Engineer: What is the target?

Analyst: A DUF2442 domain-containing protein, or possibly one domain of it. The site consists mainly of strands, with adjoining loops and helices.

Engineer: The target's sequence is MNTLAIKFDDHAVDVSFTKTSLHFVLADGREISAPLEWFPRLRDATDDERKNWRFIGNGLGVHWSKIDEDVSVKALMKGTD

The starting antibody Fv, numbered sequentially along each chain, is VH: EVQLVESGGGLVQPGGSLRLSCAASGFTFSSSHMSWVRQAPGKGLEWVSVILDSGRTKYADSVKGRFTISRHNSKNTLYLQMNSLRAEDTAVYYCARRDFNFDVWGQGTTVTVSS VL: DIVMTQSPSFLSASVGDRVTITCRASQGGNFGFVAWYQQKPGKAPKLLIYAVDTLQSGVPSRFSGSGSGTEFTLTISSLQPEDFATYYCQQGSISKPPTFGQGTKLEIK

In silico complex, binder last:
């Protein structure tokens, strides 16, 4: 098997928040932070609303049902739109 | 095995009502987002409605005020109440699970709205 | 609403051909939620590709997806007899109403 650096696994295994950021832990050990300002519904959400999330696409994305917001972790990894 | 089975389709007059059901098995229904997607004869796919695991609902503009999506989590059943039916509602109605995209589909139930 | 326009609407091809179907969005946005579906007559759609380029479990590796911005493609690298069907693209995250392309019918030459 090649090293981890050759075969990435970009599905998320955990989601958390800082004061200013949305944070993901990926299955391959990488961590990604994105500014909360990019996601106004998450920025303005309560702690309970932020906790109410589930993985979609086996961790390639996350959906927050109470505020009806979603994030494609896969798209954040690519950095283009 | 993950399975969705629709029922309740039929022939109905314009202005009439029907209730569609979708029985789900093989996955945790209560934590899944569920949707109805329809296909008119010889036409493409049209999203109708979604109900999230939170109970939040959304509808296509063409059905707002006439259709109501609902779920009974302990029965693993999704419903679509269709009122004030019109000829343009004639279609095969699919029950679909919404993960990242629509990953599981039923075989559909046919609704025909005709005088 | 975002309109997804597929090209071509009809495609005639032979077994073994490389086939490309394109889907174009009417405006830009976060299209990380693009999918492709296969539908055979009298059957429900089947998910092939989600998240633009992620192959659904159980789908043959001859299917692939690509794209960014407003243009997305489905490619079948070597057409098989069972691939003659209608193909639909779809955009839209869970938080937004999804829209489907009008379909591309792939027929045997």

How do they meet?

Analyst: All structures and binding effects here are inferred by computation, not observed. The target offers a nonpolar patch around I56 and L60, acidic D68, E69 and D70, and basic R54 and K74. Both antibody chains touch the patch, while heavy CDR-H2 reaches D68 and light CDR-L3 reaches D70.

Engineer: What does the first round, light F33S in CDR-L1, do?

Analyst: It is predicted to impair binding severely. The phenylalanine rests against target I56, D70 and S72, and with serine no reliable pose emerges. Serine is probably too small and polar to cover that surface.

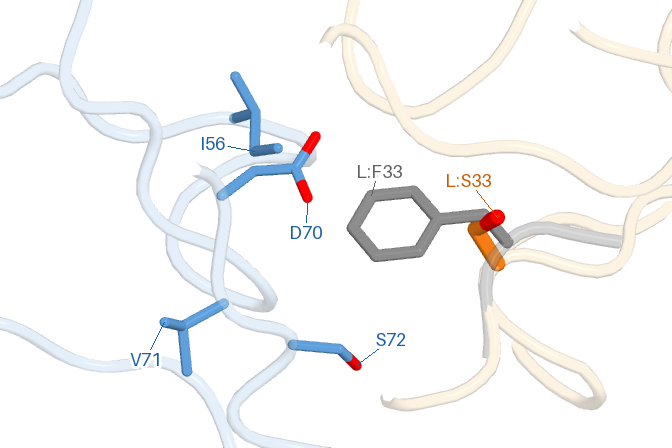
Light F33S by target I56, D70 and S72, with the old side chain gray, the new orange and target residues blue. In every panel, a dashed line is a polar contact in that particular model; the text counts only contacts that most of the models share.

Engineer: And light F31Y, in the same loop?

Analyst: Predicted affinity is essentially unchanged. Neither ring consistently touches the target, so the added hydroxyl has no evident partner there.

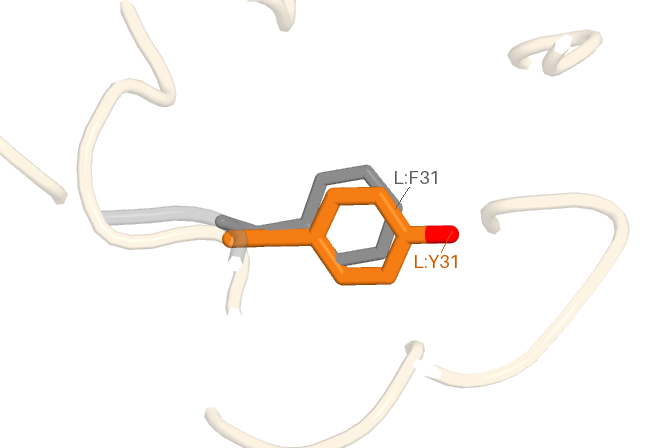
Light F31Y, with no target residue close enough to draw.

Engineer: What about light I94F in CDR-L3?

Analyst: It ranks worse. Isoleucine lies against target I56 and H63, its backbone hydrogen-bonding to D70. Phenylalanine keeps H63 and that bond but leaves I56, and light S95 loses its D68 contact and backbone bond to D70. The bulky ring may displace the loop.

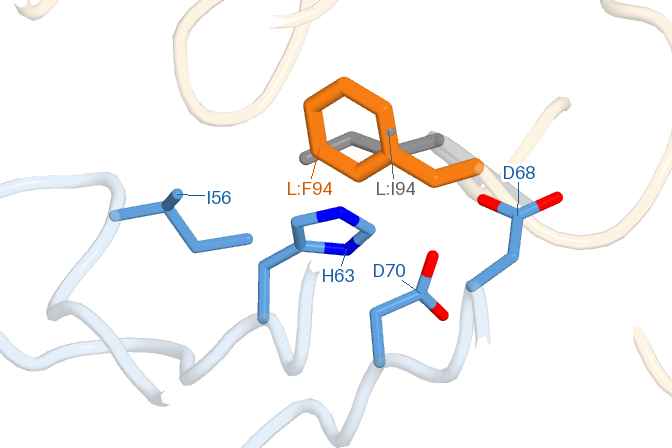
Light I94F by target I56, H63, D68 and D70.

Engineer: Light I94L, with light D53E in CDR-L2?

Analyst: That is a much poorer predicted binder, with no dependable pose. Light D53 originally forms salt bridges with target K74 and K78. Both substitutions preserve chemistry but alter shape, and either could be responsible.

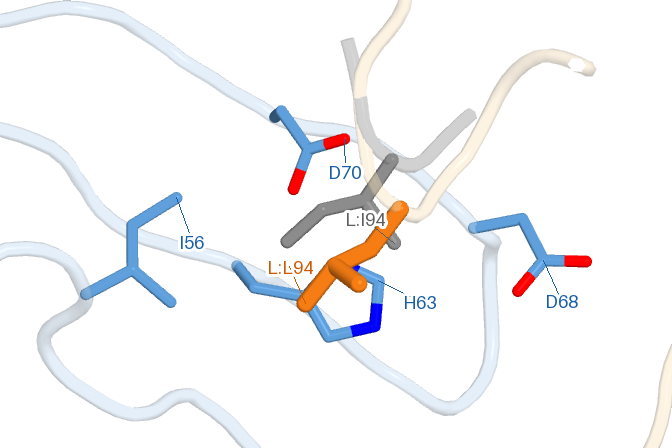
Light I94L by target I56, H63, D68 and D70.

Engineer: Light I94P, with heavy R98E in CDR-H3?

Analyst: Predicted affinity is far lower, and the placement is uncertain. Proline lacks the backbone NH that could bond to target D70. Heavy R98 only grazes target R54, but reversing its charge might disturb its own loop.

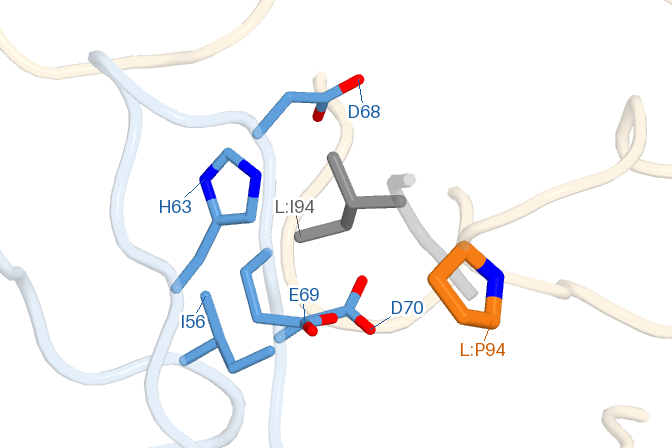
Light I94P by target I56, H63 and D70, with the variant laid onto the earlier pose.

Engineer: Light D53E again, now with light S95A in CDR-L3?

Analyst: The pair is predicted to destabilize the complex. Glutamate keeps the bridge to target K78 but merely touches K74, and light T54 loses its K74 hydrogen bond. Alanine retains the backbone bond to target D70 but cannot replace serine's hydroxyl bond. Either loss may matter.

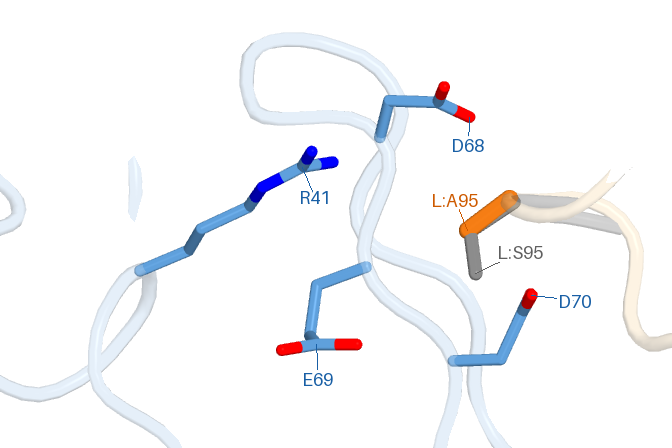
Light S95A by target D68, E69 and D70.

Engineer: Heavy F100L in CDR-H3, with light G32R in CDR-L1?

Analyst: This ranks far worse, without a credible pose. Heavy F100 covers target I56, G57, L60, G61 and S72, while light G32 skims S72 and A75. Leucine may underfill its space, or arginine may overcrowd the glycine's.

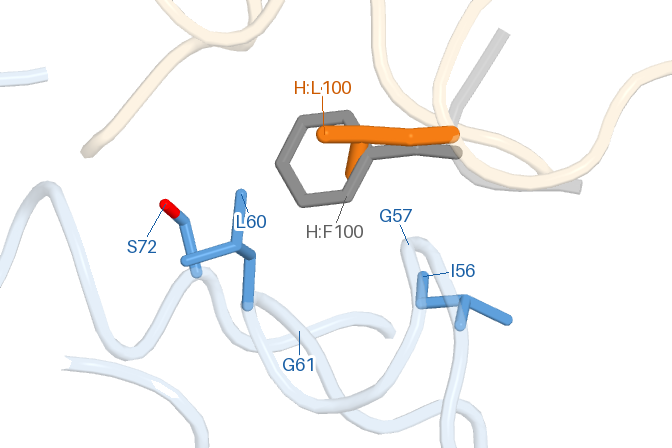
Heavy F100L by target I56, G57, L60, G61 and S72.

Engineer: Light Y50K in the framework, with light I94W?

Analyst: They are predicted to impair binding greatly, leaving no trustworthy pose. Lysine puts charge where tyrosine meets nonpolar target L60, and tryptophan may crowd I56 and H63. Their effects cannot be separated.

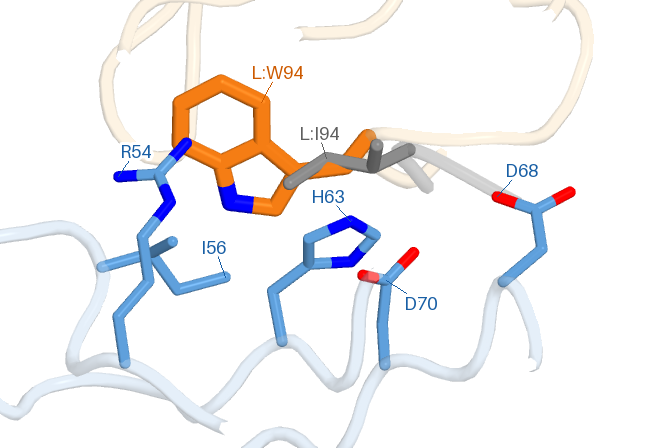
Light I94W by target I56, H63 and D70.

Engineer: Light S93R in CDR-L3?

Analyst: It is a better predicted binder and becomes the best design so far. Serine hydrogen-bonds to target D70, whereas arginine forms salt bridges with E69 and D70 and bonds to D70's backbone. Heavy R56 also gains a bond to target S65's backbone. A long, positive side chain apparently suits this acidic stretch.

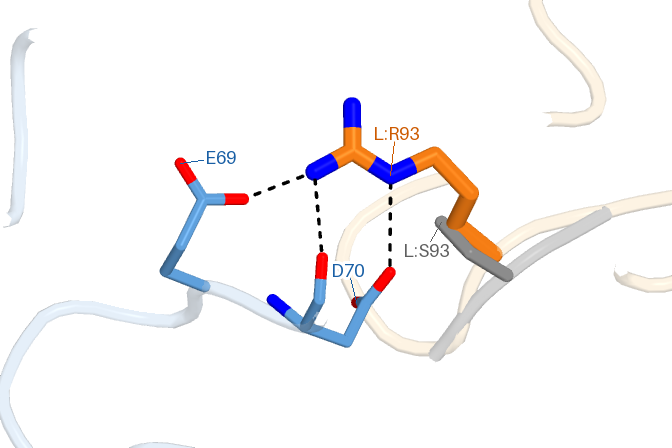
Light S93R by target E69 and D70.

Engineer: Keeping that, what about heavy D99I in CDR-H3 with light I94F?

Analyst: Predicted affinity is much lower, with no convincing pose. Heavy D99 touches target I56 and hydrogen-bonds to G57's backbone, which isoleucine's side chain cannot do. Light I94F already ranks worse alone, so both may contribute.

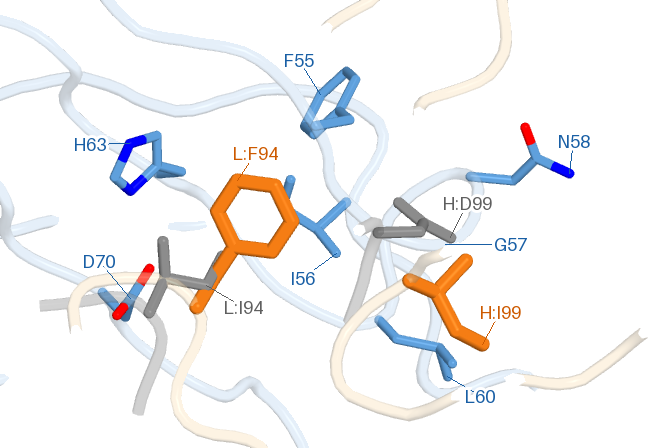
Light I94F and heavy D99I by target I56, G57, H63 and D70.

Engineer: Heavy S54N and R56Y, both in CDR-H2?

Analyst: They rank far worse. Asparagine turns a marginal contact with target S65 into a hydrogen bond, and tyrosine trades arginine's bonds to the S65 and K66 backbone for one to D68. However, heavy D53 loses target S65, heavy D99 loses I56 and heavy F100 loses G61. Those losses, or removing positive charge near D68, may outweigh the gains.

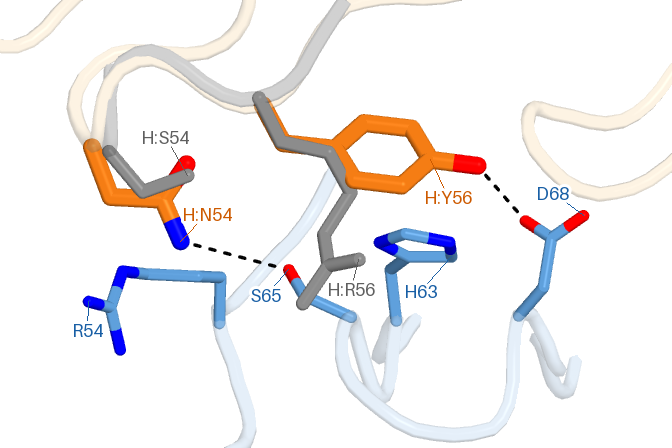
Heavy R56Y and S54N by target R54, H63, S65 and D68, with the old binder laid onto the new pose.

Engineer: Heavy H33F in CDR-H1, with heavy R56K?

Analyst: Together they are predicted to stabilize the complex, giving a new best design so far. Histidine by this stage only brushes target R54, H63 and S65, whereas phenylalanine sits against R54 and H63. Lysine exchanges arginine's bonds to the target backbone for a salt bridge with D68. Either could supply the gain.

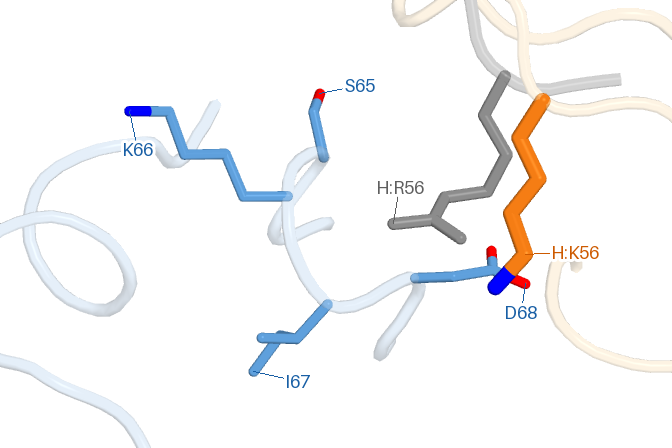
Heavy R56K by target S65, K66 and D68.

Engineer: From there, heavy K58Y in CDR-H2 with light T54I in CDR-L2?

Analyst: The result is a poorer predicted binder. Tyrosine reduces a salt bridge with target D68 to a hydrogen bond. Isoleucine touches target K74 but gives up threonine's hydrogen bond to it and contact with L60. Both charged target residues seem less well matched.

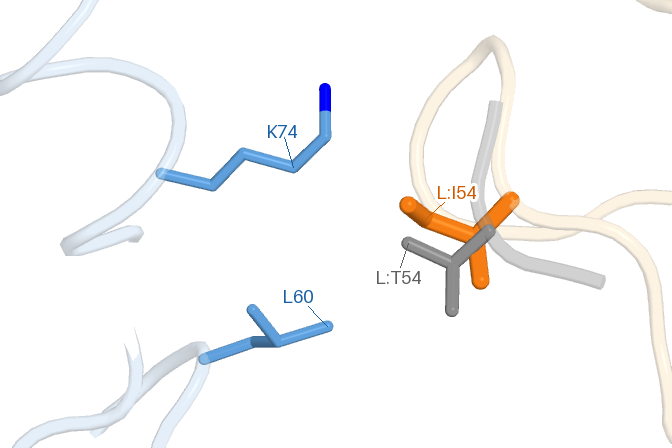
Light T54I by target L60 and K74.

Engineer: Heavy F100L, this time with light D53Y?

Analyst: They are predicted to destabilize the complex substantially. Leucine keeps target G57 and L60 but misses I56 and S72. Tyrosine touches target K74 without aspartate's salt bridge, and light T54's bond to K74 disappears. Reduced coverage and lost charge pairing are both plausible causes.

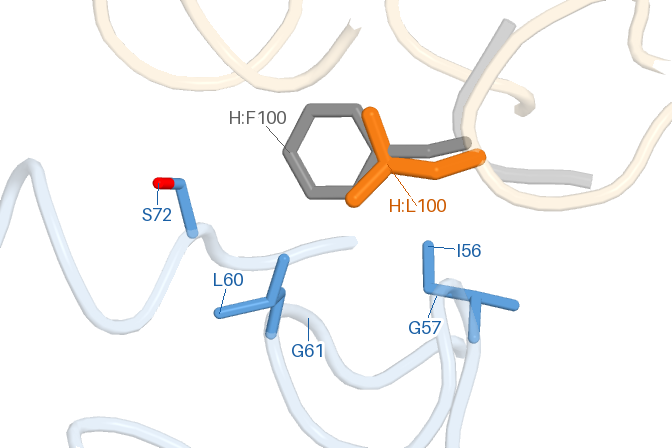
Heavy F100L by target I56, G57, L60 and S72.

Engineer: Heavy F33W with light I94R?

Analyst: This ranks far worse, and the pose moves. Tryptophan keeps target H63 but loses R54. Arginine leaves target I56 and H63, bridging to E69 but approaching the similarly positive R41. Heavy R98 gains a bridge to target D70, while heavy K56 loses D68. New salt bridges apparently cannot compensate for the disturbed fit.

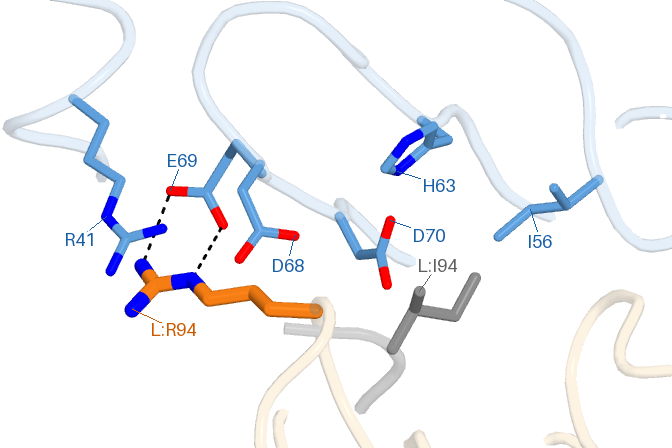
Light I94R by target R41, I56, D68 and E69.

Engineer: Heavy K56R with light I94V?

Analyst: Predicted affinity stays about level, so neither is kept. Arginine trades the target D68 bridge for a bond to K66's backbone. Valine loses target I56 but keeps H63 and the backbone bond to D70. Its compact, isoleucine-like branching may preserve the loop, though the substitutions could offset each other.

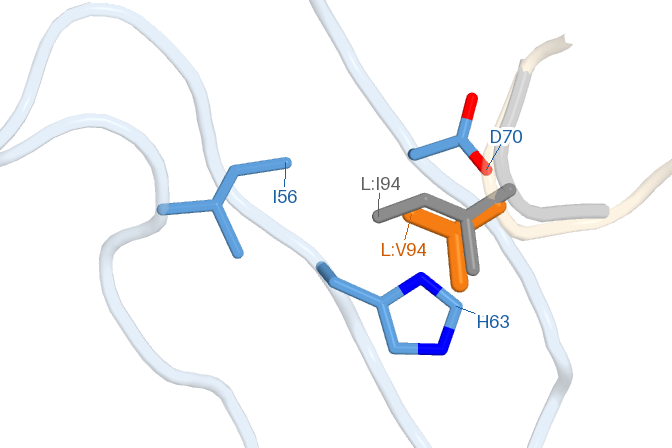
Light I94V by target I56, H63 and D70.

Engineer: Light K96R in CDR-L3?

Analyst: It ranks about the same and is not retained. Lysine has no lasting target contact, while arginine approaches positive target R41. Light F33 gains contact with target V71, without evident benefit.

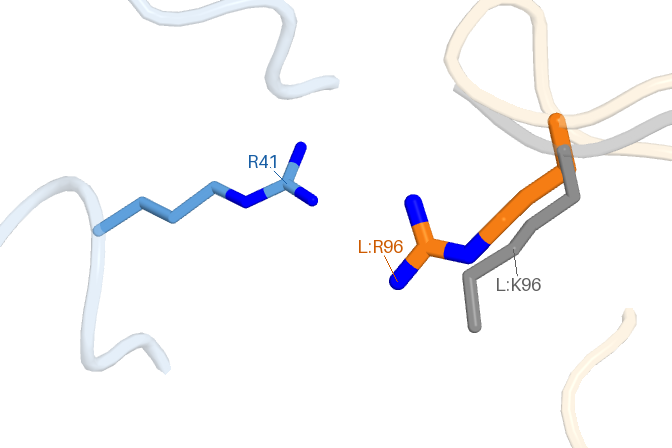
Light K96R by target R41.

Engineer: Heavy L52F in CDR-H2, with light Y50D?

Analyst: Predicted affinity is lower. Phenylalanine gives up leucine's contact with target D68 and only grazes H63, while aspartate loses tyrosine's faint contact with G57 and L60. Despite small gains elsewhere, heavy D53, K56 and D99 lose contacts, suggesting a looser fit.

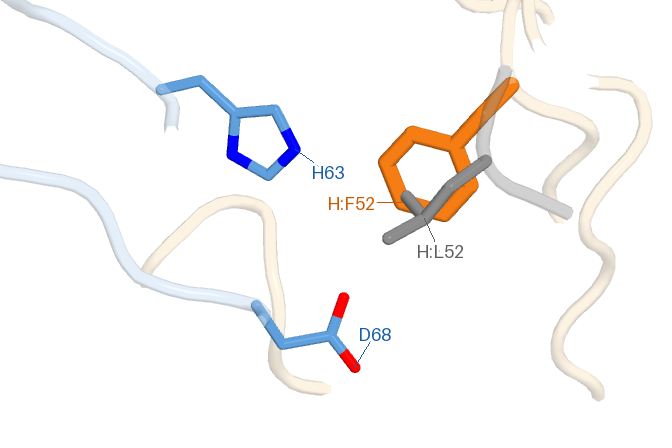
Heavy L52F by target H63 and D68.

Engineer: Which design is best overall?

Analyst: The one carrying light S93R, heavy H33F and heavy R56K. It is a far better predicted binder than the start, with moderate confidence in its modelled interface.

Its sequence is VH: EVQLVESGGGLVQPGGSLRLSCAASGFTFSSSFMSWVRQAPGKGLEWVSVILDSGKTKYADSVKGRFTISRHNSKNTLYLQMNSLRAEDTAVYYCARRDFNFDVWGQGTTVTVSS VL: DIVMTQSPSFLSASVGDRVTITCRASQGGNFGFVAWYQQKPGKAPKLLIYAVDTLQSGVPSRFSGSGSGTEFTLTISSLQPEDFATYYCQQGRISKPPTFGQGTKLEIK

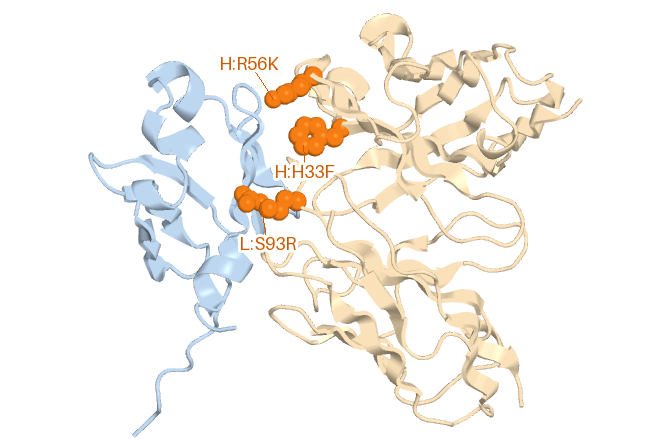
The final complex, with the target pale blue, the binder pale orange and side chains differing from the start as orange spheres.

Engineer: What does this target want from a binder?

Analyst: The predictions favor aromatic cover around target I56 from light F33 and heavy F100, with heavy F33 against target R54 and H63. They favor positive side chains facing the acidic stretch: light R93 at target E69 and D70, and heavy K56 and K58 at D68. Light D53 and T54 pair with target K74, while light S95 and heavy D99 hydrogen-bond to target D70 and G57, respectively. Light 94 appears to need compact, branched isoleucine or perhaps valine.

They discourage shrinking those central aromatics, putting bulk, charge or proline at light 94, and sacrificing the pairings with target D68 and K74. Most of those cautions come from paired substitutions, so the clearest single-position lessons are to keep light F33, avoid phenylalanine at light 94 and place arginine at light 93.